The target is a DUF5082 domain-containing protein from Latilactobacillus graminis, or possibly one domain of it: MEQAAIGREIAQMSSKVGSLFASSATDTAKRNQLKKALEKLNRLTDPFSDEISKANEVLLIETNDWNGDRKDKAEEAIDSLAKSLSSLKNKLEDAKGDIEAEIGSLNGKINAHNNTMAALKKLISSKTNEMKHLND

The starting design is an 88-residue minibinder: MSAVVAEMRRALRRFRRDIRRRRRDFDDDDDDDDDDARELYERIEDDFVEILELVIEAGASLRVVRRLFDFLEELEDVVRQIRRIRGL

Predicted complex (target, then binder):
Amino acid sequence: MEQAAIGREIAQMSSKVGSLFASSATDTAKRNQLKKALEKLNRLTDPFSDEISKANEVLLIETNDWNGDRKDKAEEAIDSLAKSLSSLKNKLEDAKGDIEAEIGSLNGKINAHNNTMAALKKLISSKTNEMKHLND
Amino acid sequence: MSAVVAEMRRALRRFRRDIRRRRRDFDDDDDDDDDDARELYERIEDDFVEILELVIEAGASLRVVRRLFDFLEELEDVVRQIRRIRGL
């Protein structure tokens, strides 16, 4: 009677451990995919900085000796491009920040699942010893 | 929310088809195009398609997916601006 109740508690905790393990494995896989996406995004930052610098250099060099409407049109177009490239860089950084936040949230969930699993495993061990000593 | 994720996967497939069609048209017209900038932007597009695959498969929020698609739309506008400047 008492041994059967302890056995039921162990079975319930073991089932919960299995569920937490599956959840932790799923969240870990998602986090690893997001880390890979973030690595790819990080590799793009230097190329955008280089393109912004090139756009600024083109404006300074190619329009230096121009005059009139041609110079005005070129300056306006290059200024618009520089703003658009800065906007792209900002959107890239925003995407990186949002992905980093989701990785952080997943890490929190993984840690919570792992901590609960560890606690349950200790309780299972305690209850298993309790059941073994009932026949003493 | 499941319907939104399905829409994002369809949008990604559509975007892949559009990229392939656009690049096929370029190859027919541009036998002199050694432009490092075009190669860079094509590489960025390829990387973002892979990033979108990873993010959608990971079940990331709609906010993340929308930011990545918004980036791709503005990237195409930037490519058009570069071509306009080179035509000046």

The binder lays its second and third helices along a helical face of the target. There, the target's Leu41, Leu44, Phe48, Leu81, Leu88 and Leu92 form a hydrophobic strip, bordered by charged residues such as Lys40, Glu51, Lys91, Asp94, Asp98 and Glu102.

All structures and outcomes here are computed, and none has been confirmed by experiment. Each candidate carries replacements in the parent, the best binder up to that point.

Leu54 to Ile, with Ile44 to Val and Ser61 to Gln, may render the binder less potent at binding than the parent. Val44 still meets target Phe48, and Ile54 keeps the leucine's contacts while adding target Gln33. In the binder's loop, Gln61 retains a backbone hydrogen bond to target Glu102 but loses the one made by the serine side chain. That loss is a plausible cause, though it is not isolated.

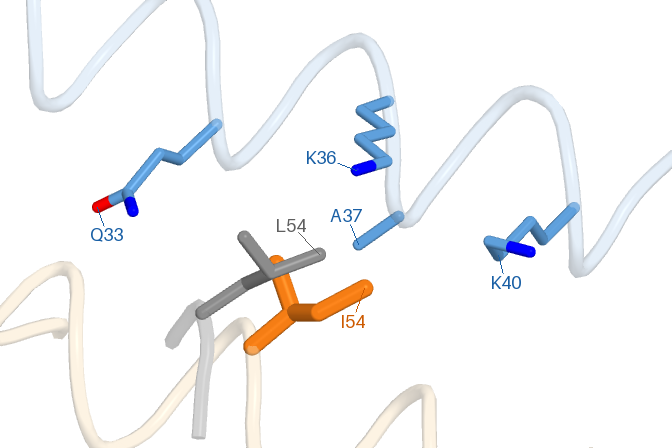
Leu54 to Ile beside target Gln33, Lys36, Ala37 and Lys40, with the old side chain gray, the new one orange and target residues blue. Here and below, any dashes link polar atoms that lie close in one sampled model; only those that persist from model to model count as bonds in the text.

With Glu50 to Arg, Leu54 to Glu and Val64 to Ala, the binder is predicted to grip the target worse. The salt bridge to target Lys40 passes from position 50 to Glu54, which gives up the leucine's contacts with target Lys36 and Ala37. Ala64 only grazes the surface that valine covered around target Ile99. Moving the charge probably does not repay the lost nonpolar contact.

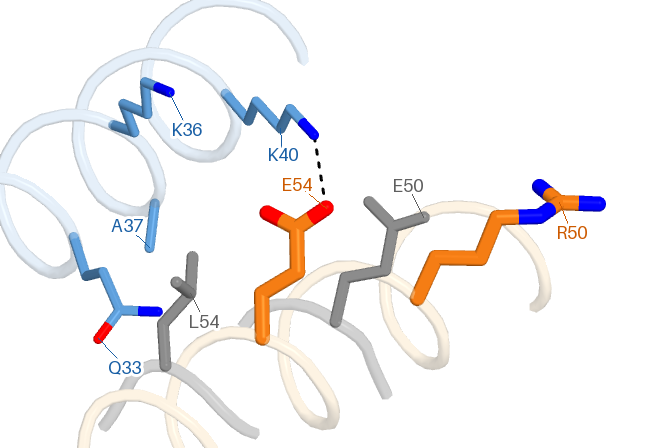
Leu54 to Glu and Glu50 to Arg, with target Gln33, Lys36, Ala37 and Lys40.

Swap Asp70 to Glu and the binder ends up, by prediction, binding much like the parent. The aspartate only brushes target Lys91, and the longer glutamate finds no lasting partner, as suits a peripheral position. The parent is retained.

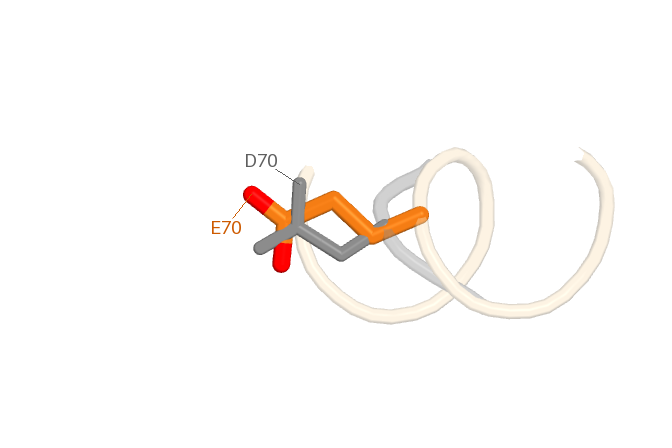
Asp70 to Glu, with no target residue near enough to be drawn.

The next candidate combines Leu40 to Ala, Ala60 to Leu and Phe71 to Tyr, and the computed verdict is strongly destabilizing for binding. Ala40 trades target Glu51 for Phe48, while Tyr71 shifts from target Phe48 toward Lys91 and Leu92. Leu60 presses against target Leu34 and Glu102, and the neighboring binder Ser61 loses its hydrogen bonds to Glu102. Crowding of the loop, or a hydroxyl in the hydrophobic strip, could be responsible.

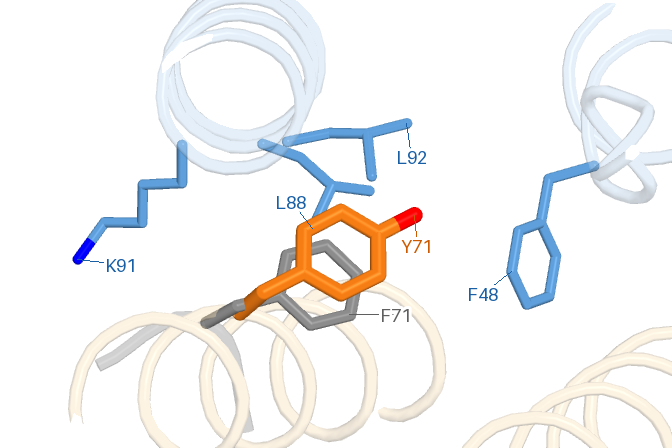
Phe71 to Tyr among target Phe48, Leu88, Lys91 and Leu92.

Glu74 to Leu may leave the binder about as potent at binding as the parent. On the third helix, a hydrogen bond to target Ser87 and a salt bridge to Lys91 give way to nonpolar contact with both, while contact with target Leu88 persists. The two chemistries appear interchangeable here, and the glutamate stays.

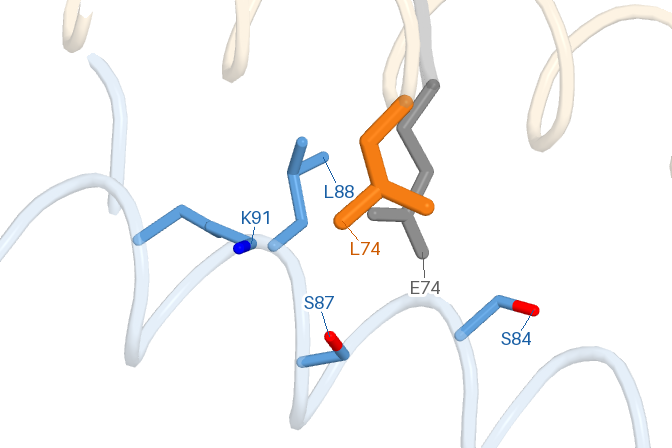
Glu74 to Leu near target Ser84, Ser87, Leu88 and Lys91.

With Leu40 to Glu, Arg67 to Met and Glu74 to Gln, the binder is expected to grip about as well as the parent, which is kept. Met67 still lies along target Asp94, Ala95 and Asp98, without the arginine's salt bridges. Gln74 keeps only target Leu88, and Glu40 brings a like charge near target Glu51. The unchanged outcome suggests that these salt bridges add little, perhaps because water competes for the charges.

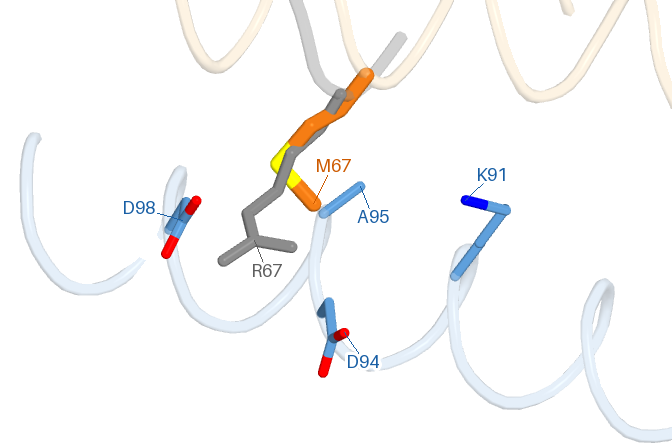
Arg67 to Met beside target Lys91, Asp94, Ala95 and Asp98.

Swap Arg67 to Tyr, Leu68 to Ile and Glu74 to Asp, and the model gives a weaker binder. Unlike methionine, Tyr67 loses target Asp98 altogether. Ile68 no longer brushes target Leu41, and Asp74 keeps the bridge to Lys91 but not the bond to Ser87. Binder Leu75 also leaves target Leu88, so a looser fit along the third helix may matter more than charge.

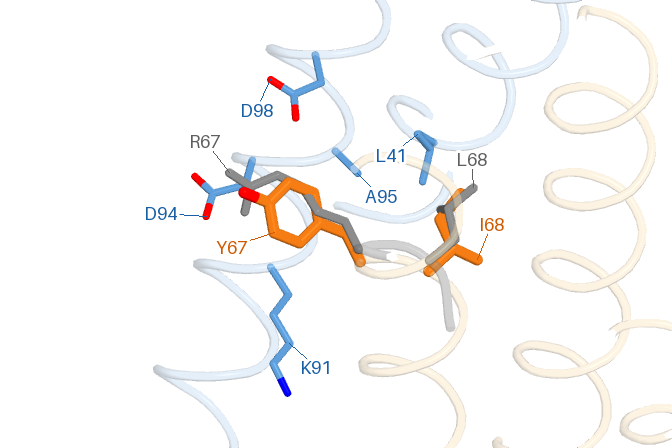
Arg67 to Tyr and Leu68 to Ile, with target Leu41, Lys91, Asp94, Ala95 and Asp98.

For Asp47 to Ala, Phe48 to Tyr and Leu88 to Asp, the predicted effect on binding is destabilizing. Ala47 gains contact with target Leu44, but the terminal Asp88 abandons target Ala74. Tyr48 meets the same target residues as the phenylalanine, Leu41, Leu44 and Leu92, which offer its hydroxyl no side-chain partner. Either polar replacement could account for the decline.

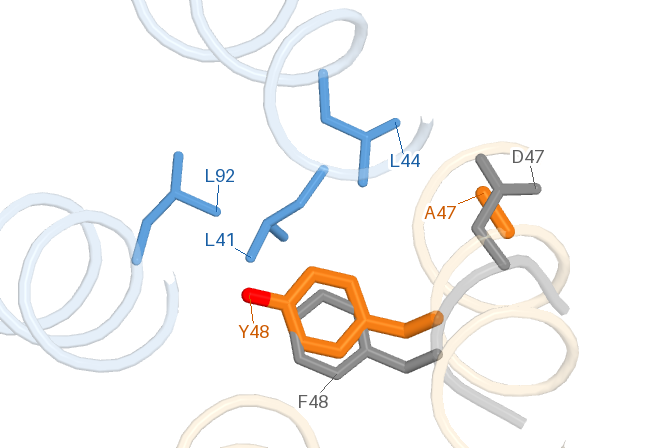
Phe48 to Tyr and Asp47 to Ala against target Leu41, Leu44 and Leu92.

Glu50 to Trp, Glu57 to Thr and Ser61 to Lys may make the binder far less potent at binding. The original side chains make polar links to target Lys40, Gln33 and Glu102, respectively. The candidate cannot be placed reliably on the target, so its contacts are unknown, but a lysine near Glu102 is evidently not enough to sustain the modelled complex.

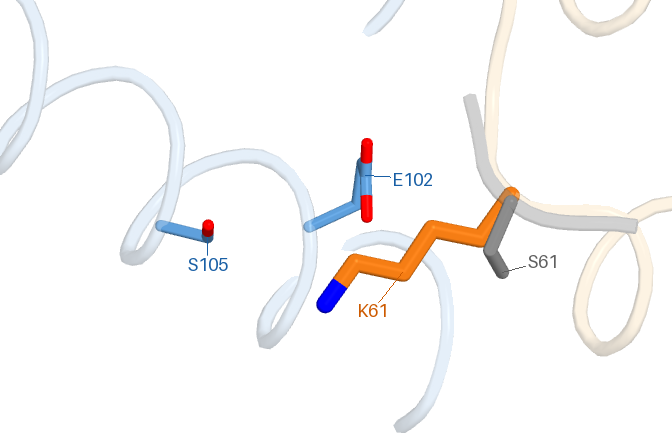
Ser61 to Lys, with target Glu102 and Ser105.

With Val55 to Phe, Glu57 to Asn and Ala60 to Tyr, the predicted grip is much worse. In the parent, Val55 and Ala60 lightly touch target Leu34 and its surroundings, and Glu57 bonds to target Gln33. No dependable arrangement emerges for the candidate. Two aromatic rings may be more than this corner can hold.

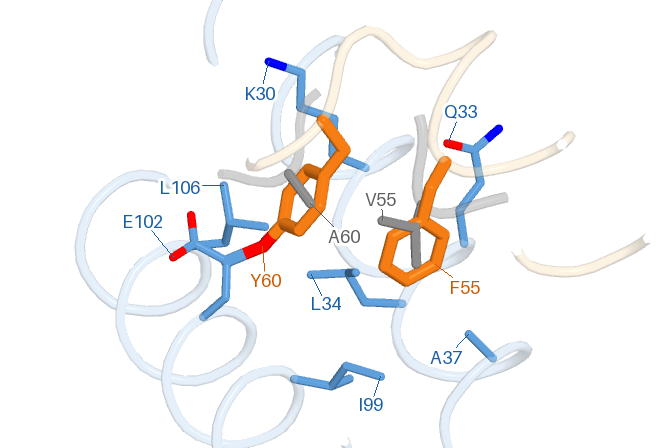
Ala60 to Tyr and Val55 to Phe, with target residues including Gln33, Leu34, Ala37, Ile99 and Glu102.

Swap Glu50 to Asn, Ser61 to Leu and Leu88 to Ala, and the binder ends up far weaker in the prediction. The replaced side chains served target Lys40, Glu102 and Ala74, respectively. Again the binder's position is uncertain, and the effect cannot be divided among the replacements.

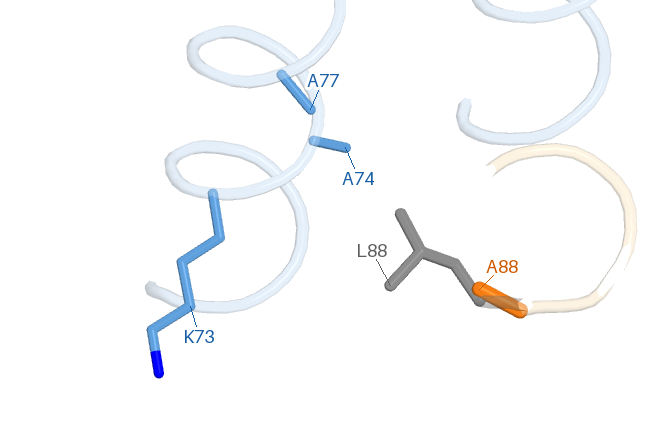
Leu88 to Ala near target Lys73, Ala74 and Ala77.

Ser61 to Ile, on its own, is computed to be strongly destabilizing for binding. Serine holds target Glu102 through both backbone and hydroxyl. Isoleucine has no hydroxyl, its branched side chain may distort the loop, and the complex becomes ill defined. This single replacement suggests that losing the serine also contributes to the earlier declines involving position 61.

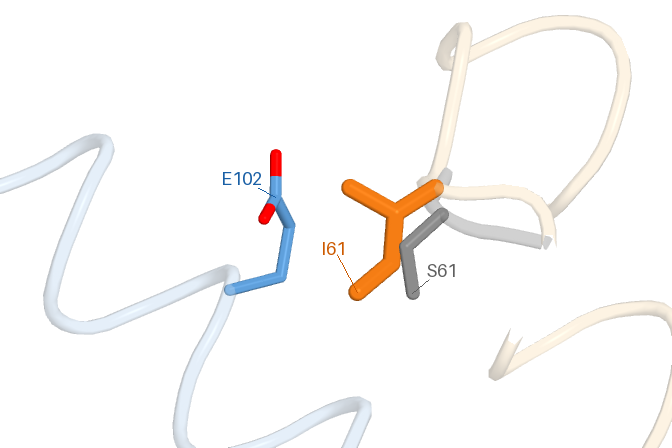
Ser61 to Ile beside target Glu102.

Gln81 to Arg may leave binding potency about equal to the parent's. Near the end of the third helix, arginine preserves the hydrogen bonds to target Ser80 and Ser84 but loses contact with target Leu81. One polar arrangement seems as good as the other, and the parent stands.

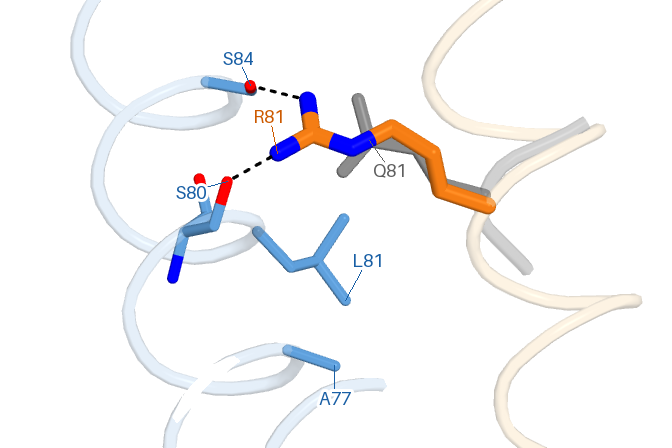
Gln81 to Arg among target Ala77, Ser80, Leu81 and Ser84.

With Gln81 to Leu, the binder is predicted to grip better. The leucine gives up all the glutamine's hydrogen bonds and rests against target Ser80 and Leu81, so covering this surface with a nonpolar group seems the more valuable choice. Elsewhere, binder Phe71 gains target Leu44 and Lys91 while binder Phe48 loses its leucine partners, so the effect may not be purely local. This candidate becomes the parent.

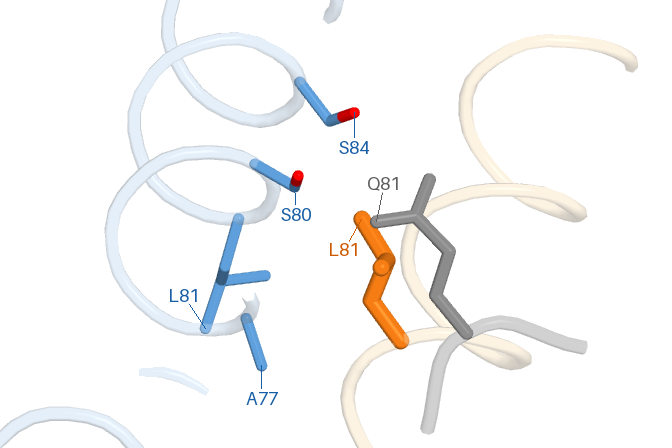
Gln81 to Leu among target Ala77, Ser80, Leu81 and Ser84.

Swap Asp25 to Glu, Leu40 to Asn and Tyr41 to Phe, and the modelled result is a stronger binder. Position 25 stays clear of the target. Asn40 gives up target Pro47 and Phe48 but hydrogen bonds to Glu51. Phe41 settles against target Glu51, Ile52 and Ala55, where the tyrosine had no steady hold, perhaps because a ring without a hydroxyl is easier to bury. Binder Phe48 regains target Leu41 and Leu44, while binder Glu50 loses its bridge to Lys40. All three replacements are carried forward, their separate contributions unresolved.

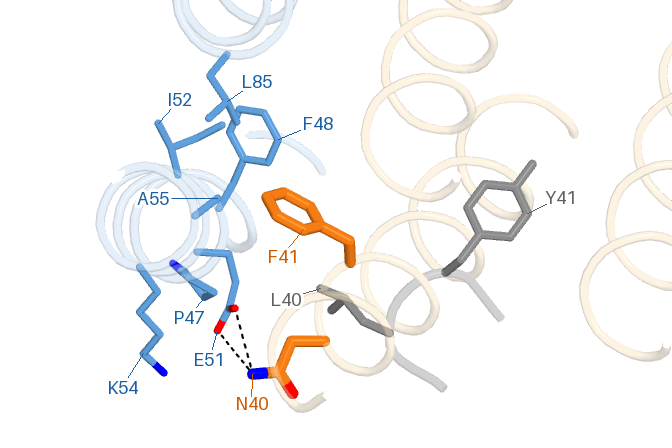
Leu40 to Asn and Tyr41 to Phe, with target residues including Phe48, Glu51, Ile52 and Ala55.

For Phe41 to Ile, Asp47 to Val and Ser61 to Tyr, the computed verdict is strongly destabilizing for binding. Ile41 loses target Ile52 and Ala55, and Val47 meets target Leu44 as the aspartate did. Tyr61 touches target Glu102 without hydrogen bonding to it. Given the earlier results at position 61, the lost serine may suffice as an explanation, with the lost ring possibly adding to it.

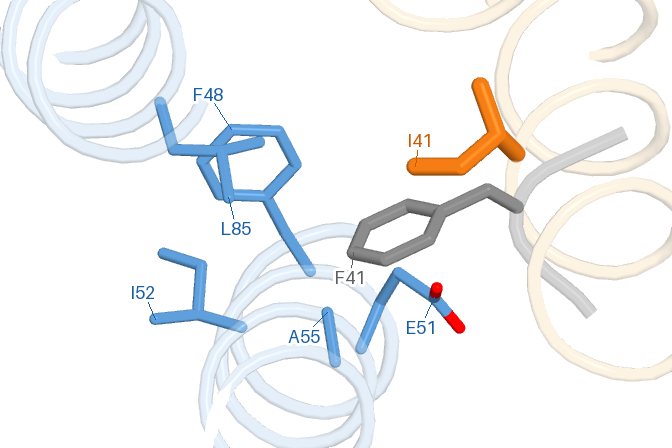
Phe41 to Ile near target Phe48, Glu51, Ile52, Ala55 and Leu85.

Val5 to Gln, Asp34 to Ile and Ala37 to Leu may render the binder more potent at binding. Position 5 makes no lasting contact. Ile34 reaches target Leu59 and Glu62, which the aspartate did not engage. Leu37 spans target Glu51, Lys54, Ala55 and Leu59, where alanine only skimmed Glu51. The gain probably comes from extending the nonpolar face of the second helix, and all three replacements enter the parent.

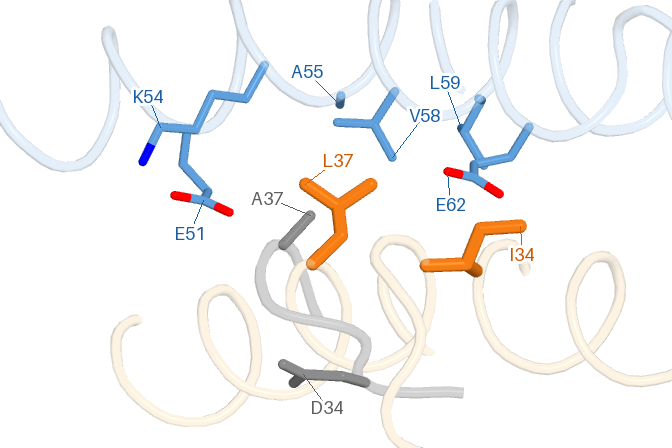
Ala37 to Leu and Asp34 to Ile along target Glu51, Lys54, Ala55, Val58, Leu59 and Glu62.

With Asp47 to Val, Leu68 to Met and Glu74 to Tyr, the expected grip is about the same. Val47 keeps target Leu44, and Met68 trades target Ala95 for Ile99. Tyr74 lies against target Ser84, Leu88 and Lys91 without the glutamate's polar bonds, again suggesting a tolerant position. These replacements are not kept.

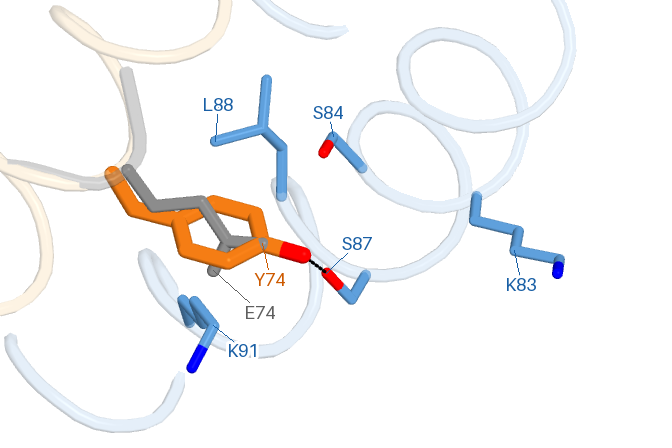
Glu74 to Tyr near target Lys83, Ser84, Ser87, Leu88 and Lys91.

The best design carries Gln5, Glu25, Ile34, Leu37, Asn40, Phe41 and Leu81, and is predicted to bind far better than the start, with a confidently modelled interface: MSAVQAEMRRALRRFRRDIRRRRREFDDDDDDDIDDLRENFERIEDDFVEILELVIEAGASLRVVRRLFDFLEELEDVVRLIRRIRGL

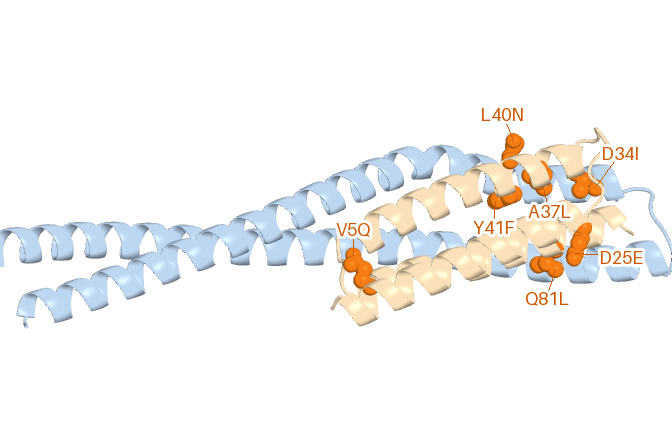
The final complex, with the target pale blue, the binder pale orange and the side chains that differ from the start as orange spheres.

The predictions favor a long nonpolar face on the binder. Phe48 and Phe71 cover the target's central leucines, and Leu81, supported by a single replacement, lies against target Ser80 and Leu81. Ile34, Leu37 and Phe41 extend the face over target Ile52, Ala55 and Leu59, with Asn40 bonding to target Glu51, although these gains come only in groups. At the loop, the predictions favor Ser61 and its hydrogen bonds to target Glu102.

Binder positions 70 and 74 are permissive, and the salt bridges of Glu50, Arg67 and Glu74 appear dispensable. The clearest thing to avoid is a larger side chain at position 61. On evidence from combined replacements, the predictions also disfavor bulk at 55 and 60, tyrosine at 48, 67 or 71, and smaller or charged side chains in place of Leu54, Val64 and Leu88.